Mutating a nanobody against a cupredoxin domain-containing protein

The target was a cupredoxin domain-containing protein from an Anaerolineales bacterium.

Target sequence: MNRRQLWTGLVVACCWLCGCSAPLAARAVSLEVVGTDELRFEPAELTAPAGVTINLTFRNQGNLQHSFALLPEAADINLFTINQENFPGEIDTGQIDGGASFRLAIDSLDPGSYTYICLTPGHAAAGMVGTLLVEGQSR

Starting nanobody, with residues numbered sequentially along each chain: QVQLVESGGGLVQAEGSLRLSCLVSGDNFDDYIAGWYRQAPGKQREFVARIFPNGGTNYADSVRGRFTISKDNSKKTLYLQMGSLQPEDTAVYYCRLKGELSYWGQGTQVTVSS

Predicted complex (target, then binder):
């Protein structure tokens, strides 16, 4: 038997069989959140696995402007004064007109509970808030 | 395919000004959240400013009042007017588009000397 052919075959088979050198396929989940003229998100509770991209669709079904903004975990904000200009997080659709939608890719999140709010003045204080529960192991 | 090309970086004295540009190729520029990020040597990339499709803006506290983000949808160009520059503003500046997909430019160096 040719030792070079065995080495070449073992290396090729190991890479193909183990998959240890191949990158993992990017995982993504799709979520939809609707904003309403009742100043509510629908749903107000979401779940996603950790370690995946979240393809969020925010749909404004009402006539009022709304936004979807995801707070960092344990953020200290004032719901009565929060707005687009003073929002401390990076995940924000901006103001979306009634009847419009916006699609936003959210990078993978660590496991935890995240609050999402509308940044239209007064809407979060009126109860336009929701919870995204991210479950599982981050890496 | 969307491509982003930054320009306008360079060497400037402290208290000076620069205007960065980001030319975007591709359709739907005005539908993206457009922004600037920067990375100083040995630091993580950090947010600088963003402008939303409806024209609203948001700034990092470290640049608020000194920098102004703007865009020209007809020219598919994002701008950052930087004033009162300090040595701490030295970094590679990147433009970004965010939406259904996220795109990054290759960066332009800004160096502020005392």
């Amino acid at each position: 038997m040719n030792r070079r052919q065995l080495w070449t075959g073992l290396v090729v088979a190991c890479c193909w069989l183990c998959g240890c050198s191949a990158p993992l396929a990017a995982r993504a989940v799709s979520l939809e959140v609707v904003g309403t003229d009742e100043l509510r998100f629908e749903p107000a509770e979401l779940t996603a696995p950790a370690g995946v991209t979240i393809n969020l669709t925010f749909r404004n079904q009402g006539n009022l402007q709304h936004s979807f903004a995801l707070l960092p975990e344990a953020a200290d904000i004032n719901l009565f004064t929060i707005n687009q200009e003073n929002f401390p997080g990076e995940i924000d659709t901006g103001q979306i007109d009634g009847g419009a939608s916006f699609r936003l890719a959210i990078d993978s999140l660590d496991p935890g509970s995240y609050t999402y709010i509308c940044l239209t003045p007064g809407h979060a204080a009126a109860g336009m808030v929701g919870t995204l529960l991210v479950e599982g192991q981050s890496r | 395919q969307v491509q982003l090309v930054e320009s306008g970086g360079g060497l400037v004295q402290a208290e000076g000004s620069l205007r960065l540009s980001c030319l975007v190729s591709g359709d739907n520029f005005d539908d993206y959240i457009a922004g600037w990020y920067r990375q100083a040597p040995g630091k993580q990339r950090e947010f600088v400013a963003r402008i939303f499709p409806n024209g609203g803006t948001n700034y990092a506290d470290s640049v608020r009042g000194r920098f102004t983000i703007s865009k020209d949808n007809s020219k598919k160009t994002l701008y950052l007017q930087m004033g009162s520059l300090q040595p701490e503003d030295t970094a590679v500046y990147y433009c970004r588009l965010k939406g259904e997909l996220s795109y990054w430019g290759q960066g332009t160096q800004v160096t502020v000397s005392s």

The complexes were modeled and the binding outcomes predicted from them, so nothing here was measured.

S102->N, in the binder's CDR3, appeared beneficial to predicted binding. The serine had no consistent partner, whereas the asparagine hydrogen bonded to the backbone of target A105, probably because its amide reached farther. Binder R50 also gained a salt bridge with target E90. This variant became the running best.

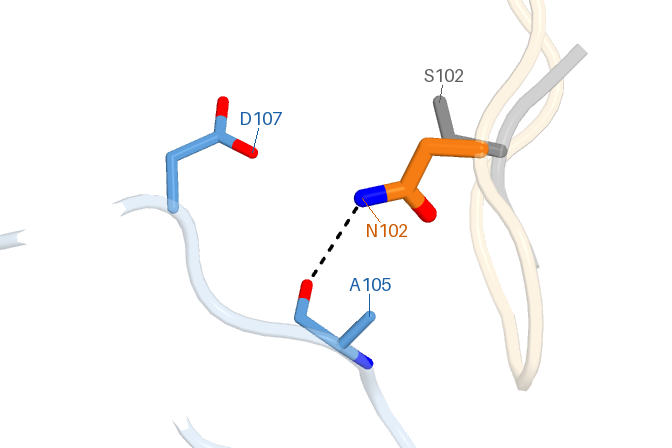
S102->N near target A105 and D107, with the old side chain in gray, the new one in orange and target residues in blue. The close-ups each come from a single predicted structure, whose polar contacts are dashed; the text follows the consensus of the predictions, so the two can differ.

P53->I with N58->R, both in CDR2, made predicted binding little different. The isoleucine settled against target F102, which the proline had only grazed. The arginine traded the asparagine's hydrogen bonds to the backbone of target Q84 and E85 for bonds to that of F87 and G89, and leaned on F87. Gains and losses may have canceled, and neither mutation was kept.

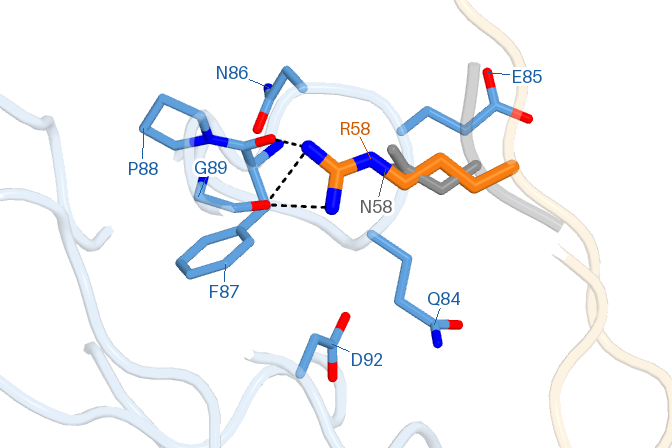
N58->R beside target Q84, E85, F87 and G89.

If you made R50->Y in CDR2 and G99->F in CDR3, predicted binding went down sharply. The arginine had paired with target E90 and bonded to the backbone of G89, while the glycine had shared a main-chain hydrogen bond with target A105. The variant could not be placed reliably on the target. Lost charge or added bulk could each have been responsible, and the running best stood.

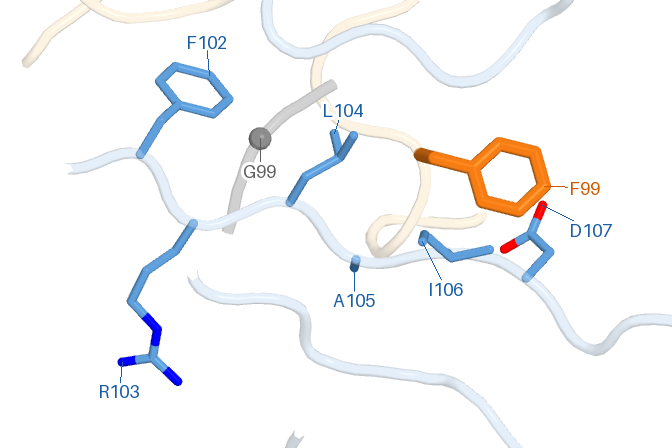
G99->F laid onto the earlier design's pose, beside target F102 through D107.

Had R50->V and N102->D been adopted, the target would have been held far more weakly, by the prediction. No trustworthy complex emerged. Valine could not replace the arginine's salt bridge with target E90, and aspartate lacked the amide hydrogens that asparagine could offer the backbone of target A105. Either loss might have mattered, and the pair was discarded.

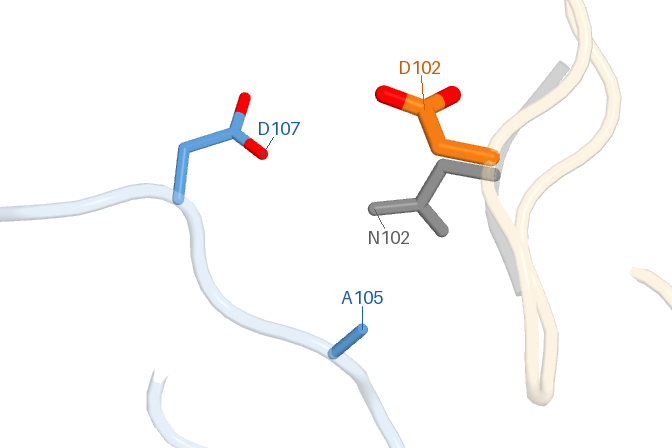
N102->D superimposed on the earlier design's pose, near target A105 and D107.

G56->L in CDR2, together with N102->D, appeared highly detrimental to modeled binding. The leucine rested against target Q84, which the glycine had hardly reached. But the aspartate gave up the bond to target A105 and sat close to the likewise negative D107. Binder R96 lost its salt bridge with that D107, and binder K98 moved its hydrogen bond from the backbone of target E90 to that of A105. Charge repulsion was a plausible cause, though the leucine could not be cleared. Both were dropped.

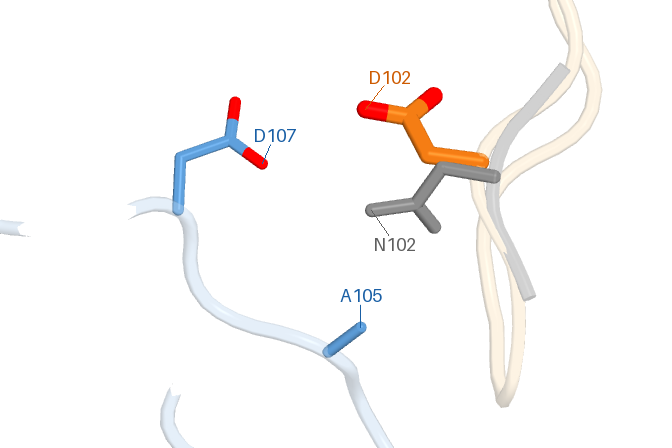
N102->D beside target A105 and D107.

N58->Q with G99->D made predicted binding much weaker and was not kept. The asparagine had bonded to the backbone of target Q84 and E85, and the glycine to that of A105. Without a dependable pose, their replacements' contacts were unknown, though a charged side chain might have fitted poorly where the two backbones met.

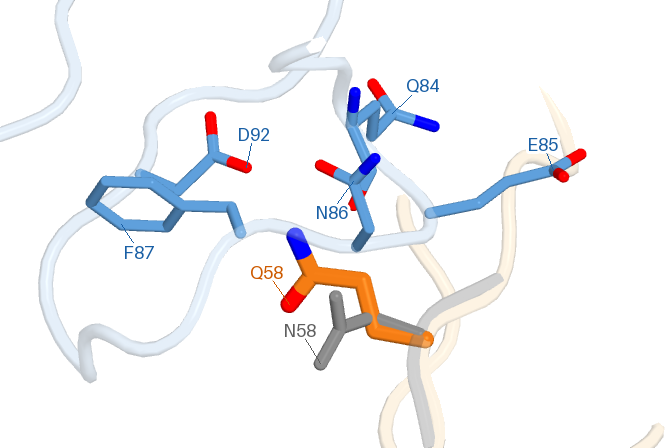
N58->Q laid onto the earlier design's pose, near target Q84, E85 and F87.

If you made D31->R in CDR1 along with N102->K, computed binding fell steeply. Binder position 31 only brushed target F102 either way. The lysine kept the bond to target A105, packed against it and formed a salt bridge with D107. Binder P53, N54 and R64 even gained contacts with target F102, Q95 and E85, respectively. Binder R96 lost its own bridge to target D107, perhaps displaced by the lysine, but the contacts did not explain so large a fall. The running best was unchanged.

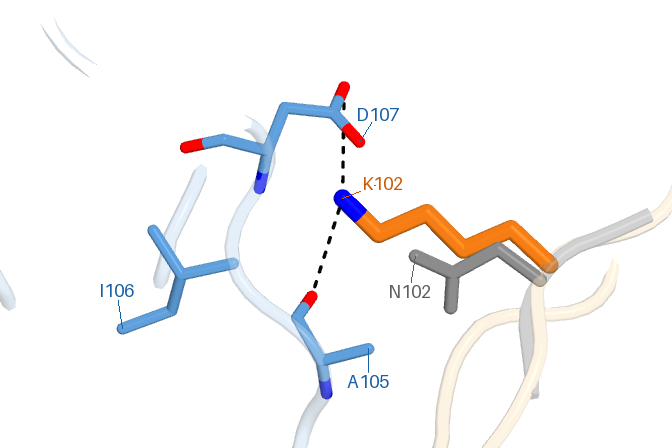
N102->K beside target A105, I106 and D107.

With N58->K in CDR2 and L101->V in CDR3 adopted, the target was predicted to be held more tightly. The lysine bonded to the backbone of target F87, where the asparagine had used Q84 and E85. A flexible, positive side chain plausibly suited this acidic loop and its backbone carbonyls. Neither residue at binder position 101 made lasting contact, but an indirect contribution from valine remained possible. Both mutations entered the running best.

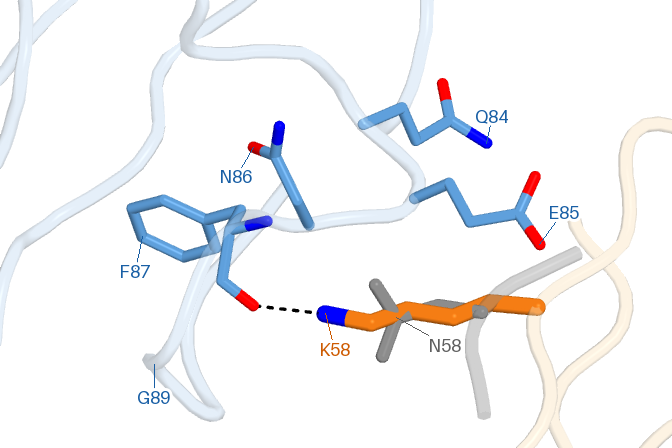
N58->K beside target Q84, E85, F87 and G89.

F52->I in CDR2 with G99->K appeared very damaging to predicted binding. The phenylalanine had lain against target Q84, D92, T93 and G94, and the glycine had bonded to the main chain of A105. No reliable binding arrangement was found, so removal of the ring and crowding in CDR3 were both suspects. Neither mutation was carried forward.

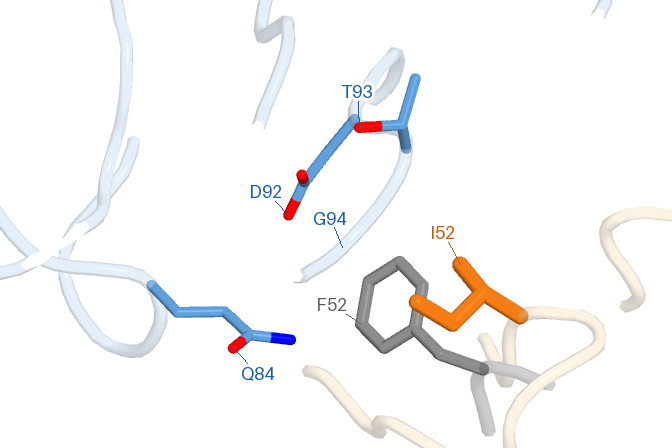
F52->I beside target Q84, D92, T93 and G94.

P53->V with G56->D made predicted binding stronger. The proline by now packed against target F102, and the valine did too. The aspartate just skimmed target Q84 and Q95, much as the glycine had skimmed Q84. These contacts hardly explained the gain, although replacing a proline and a glycine could have altered the shape CDR2 preferred. The pair joined the running best.

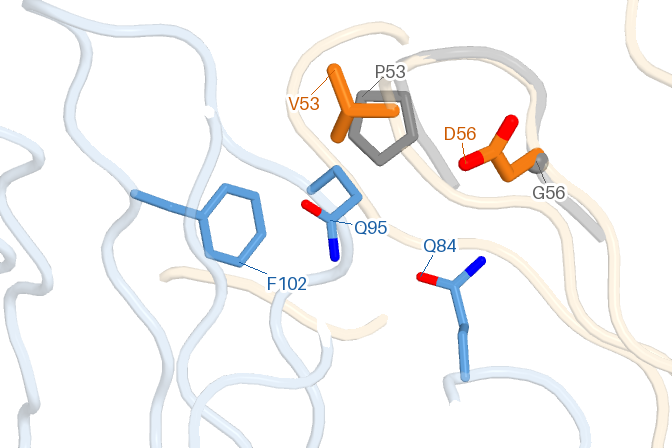
P53->V and G56->D near target Q84, Q95 and F102.

If you made F52->L alone, modeled binding went down a long way. The leucine only grazed target Q84, D92 and G94 and no longer met T93. Its neighbors rearranged: binder R50 left target E90 for Q84 and D92, binder D56 settled on target Q84, and binder K58 lost contacts it had by then made with target Q84 and E85. The flat aromatic ring seemed to cover this patch in a way that leucine could not. F52 stayed.

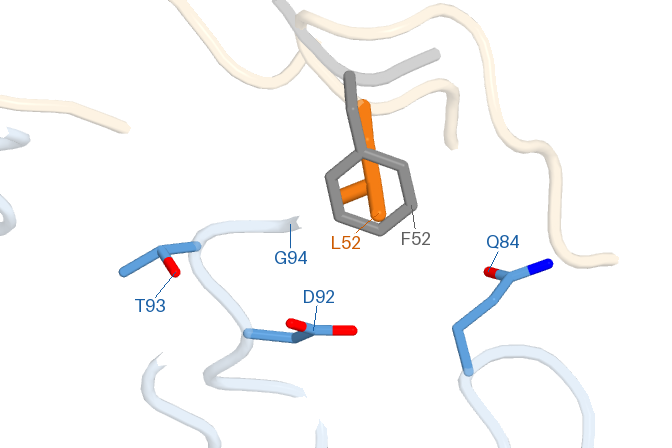
F52->L beside target Q84, D92, T93 and G94.

Had G99->D been adopted by itself, the predicted hold on the target would have been far weaker. The main-chain bond with target A105 survived, but binder N102 lost its bond to that residue. Binder K98 switched from the backbone of target E90 to that of A105, and binder R96 paired with target E90. Accommodating a side chain apparently disturbed the rest of CDR3, and the glycine was retained.

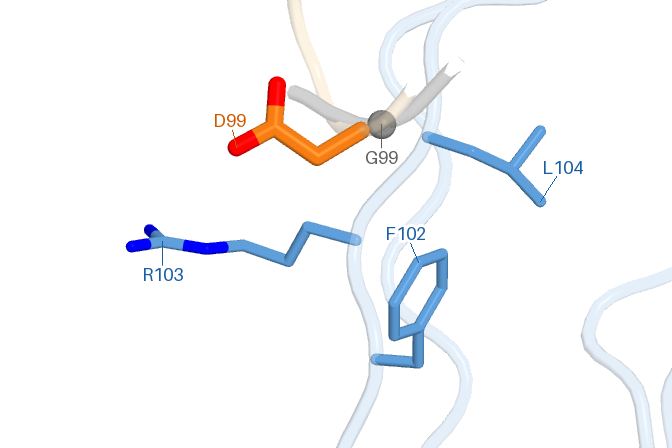
G99->D beside target F102, R103 and L104.

D31->E in CDR1 with K98->Q in CDR3 appeared inconsequential for predicted binding. The glutamate stayed at the fringe of target F102, and the glutamine preserved the lysine's hydrogen bond to the backbone of target E90. That suggested binder position 98 could manage with a neutral donor. The running best remained as it was.

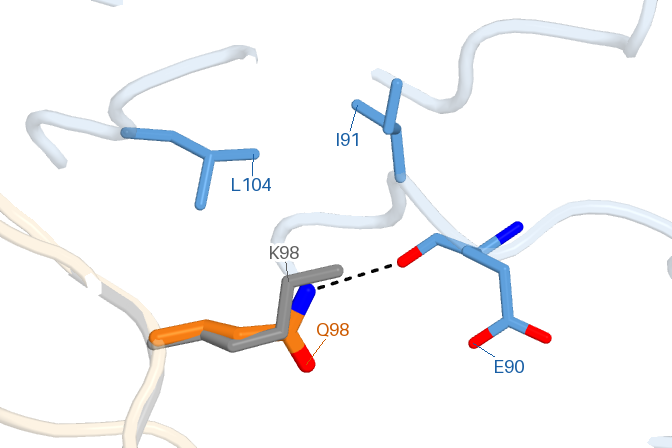
K98->Q near target E90, I91 and L104.

K98->R with N102->S made computed binding essentially no different. The arginine also bonded to the backbone of target E90, while the return to serine forfeited the bond to A105. Since asparagine had helped earlier, either the arginine compensated or that bond mattered less in this background. Neither mutation was taken up.

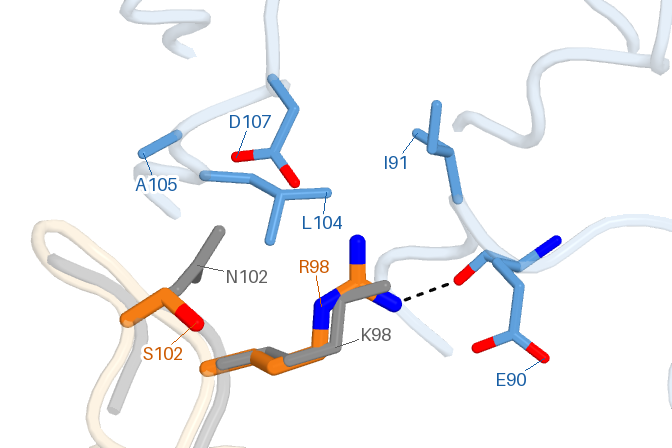
K98->R and N102->S near target E90, L104, A105 and D107.

If you made N54->L in CDR2 and E100->D in CDR3, predicted binding roughly stayed put. The leucine made fuller contact with target Q95 than the asparagine had. Though shorter than glutamate, the aspartate retained the main-chain bond, packing and salt bridge with target R103, so either acid seemed adequate. The variant was not kept.

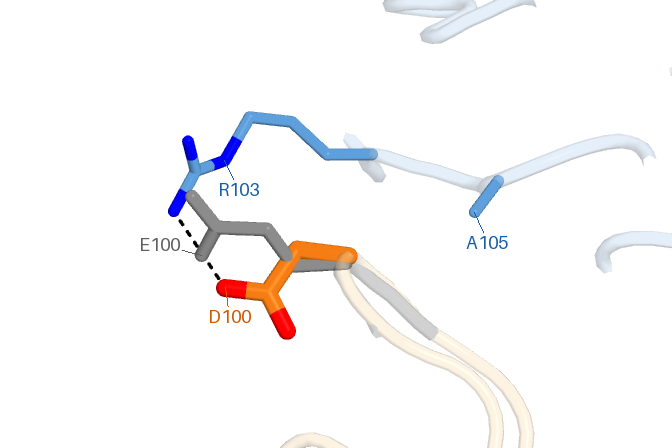
E100->D beside target R103 and A105.

Had G99->Q been adopted, the target would have been held more weakly in the model. The glutamine maintained the main-chain bond with target A105 and added packing against F102, so the contacts did not account for the loss. Glycine may have allowed a backbone shape that other residues found costly, and it stayed in place.

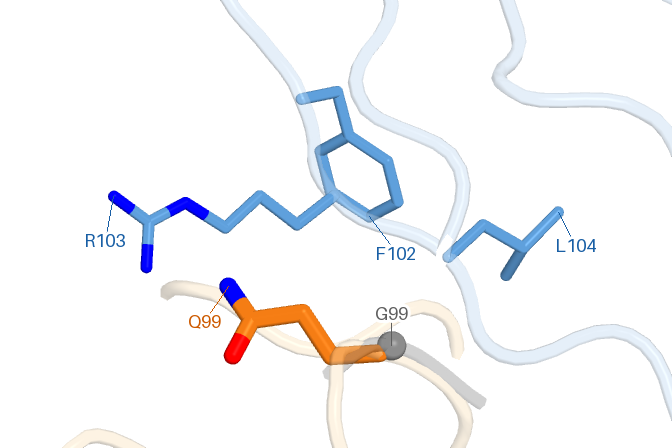
G99->Q beside target F102, R103 and L104.

Y59->S in CDR2 appeared to matter little for predicted binding. Tyrosine and serine both made only glancing contact with target E85, so the ring probably contributed little there. The mutation was not carried forward.

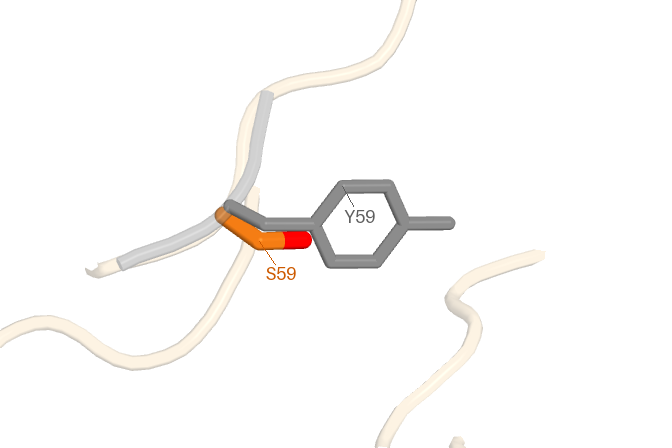
Y59->S, with no target residue near enough to be drawn.

The best design overall carried P53->V, G56->D, N58->K, L101->V and S102->N. It was predicted to bind far better than the starting nanobody, and its interface was modeled with confidence.

Final sequence: QVQLVESGGGLVQAEGSLRLSCLVSGDNFDDYIAGWYRQAPGKQREFVARIFVNGDTKYADSVRGRFTISKDNSKKTLYLQMGSLQPEDTAVYYCRLKGEVNYWGQGTQVTVSS

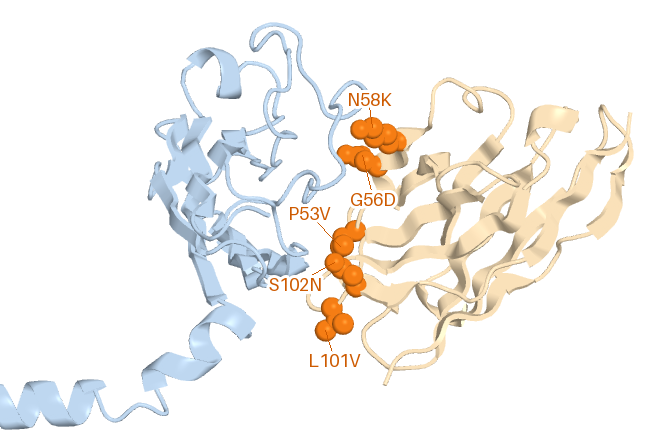
The whole final complex, with the target in pale blue, the binder in pale orange and side chains that differ from the start as orange spheres.

Taken together, the predictions favored a CDR3 that paired backbone to backbone with the target strand at R103 and A105. That called for glycine at binder position 99, where every variant with a replacement fared worse, and was well served by either acid at 100, facing target R103. Asparagine at binder position 102 added a bond to target A105. At binder position 98, lysine, glutamine or arginine could supply the donor for the backbone of target E90.

Elsewhere they favored hydrophobic cover, with the ring of binder F52 over target Q84 and D92 through G94, binder I33 against target T93 and F102, and binder V53 against target F102. Positive side chains suited the acidic target loop: binder R50 paired with target E90, which binder Y37 also hydrogen bonded, binder R64 paired with target E85, and binder K58 reached the backbone of target Q84 and F87. The benefits of binder K58 and V53 were seen only alongside V101 and D56, respectively.

The clearest things to avoid in the binder were a side chain at 99 and an aliphatic replacement for F52. The predictions also disfavored removing R50 or placing either charge at 102, although that evidence came only from paired mutations.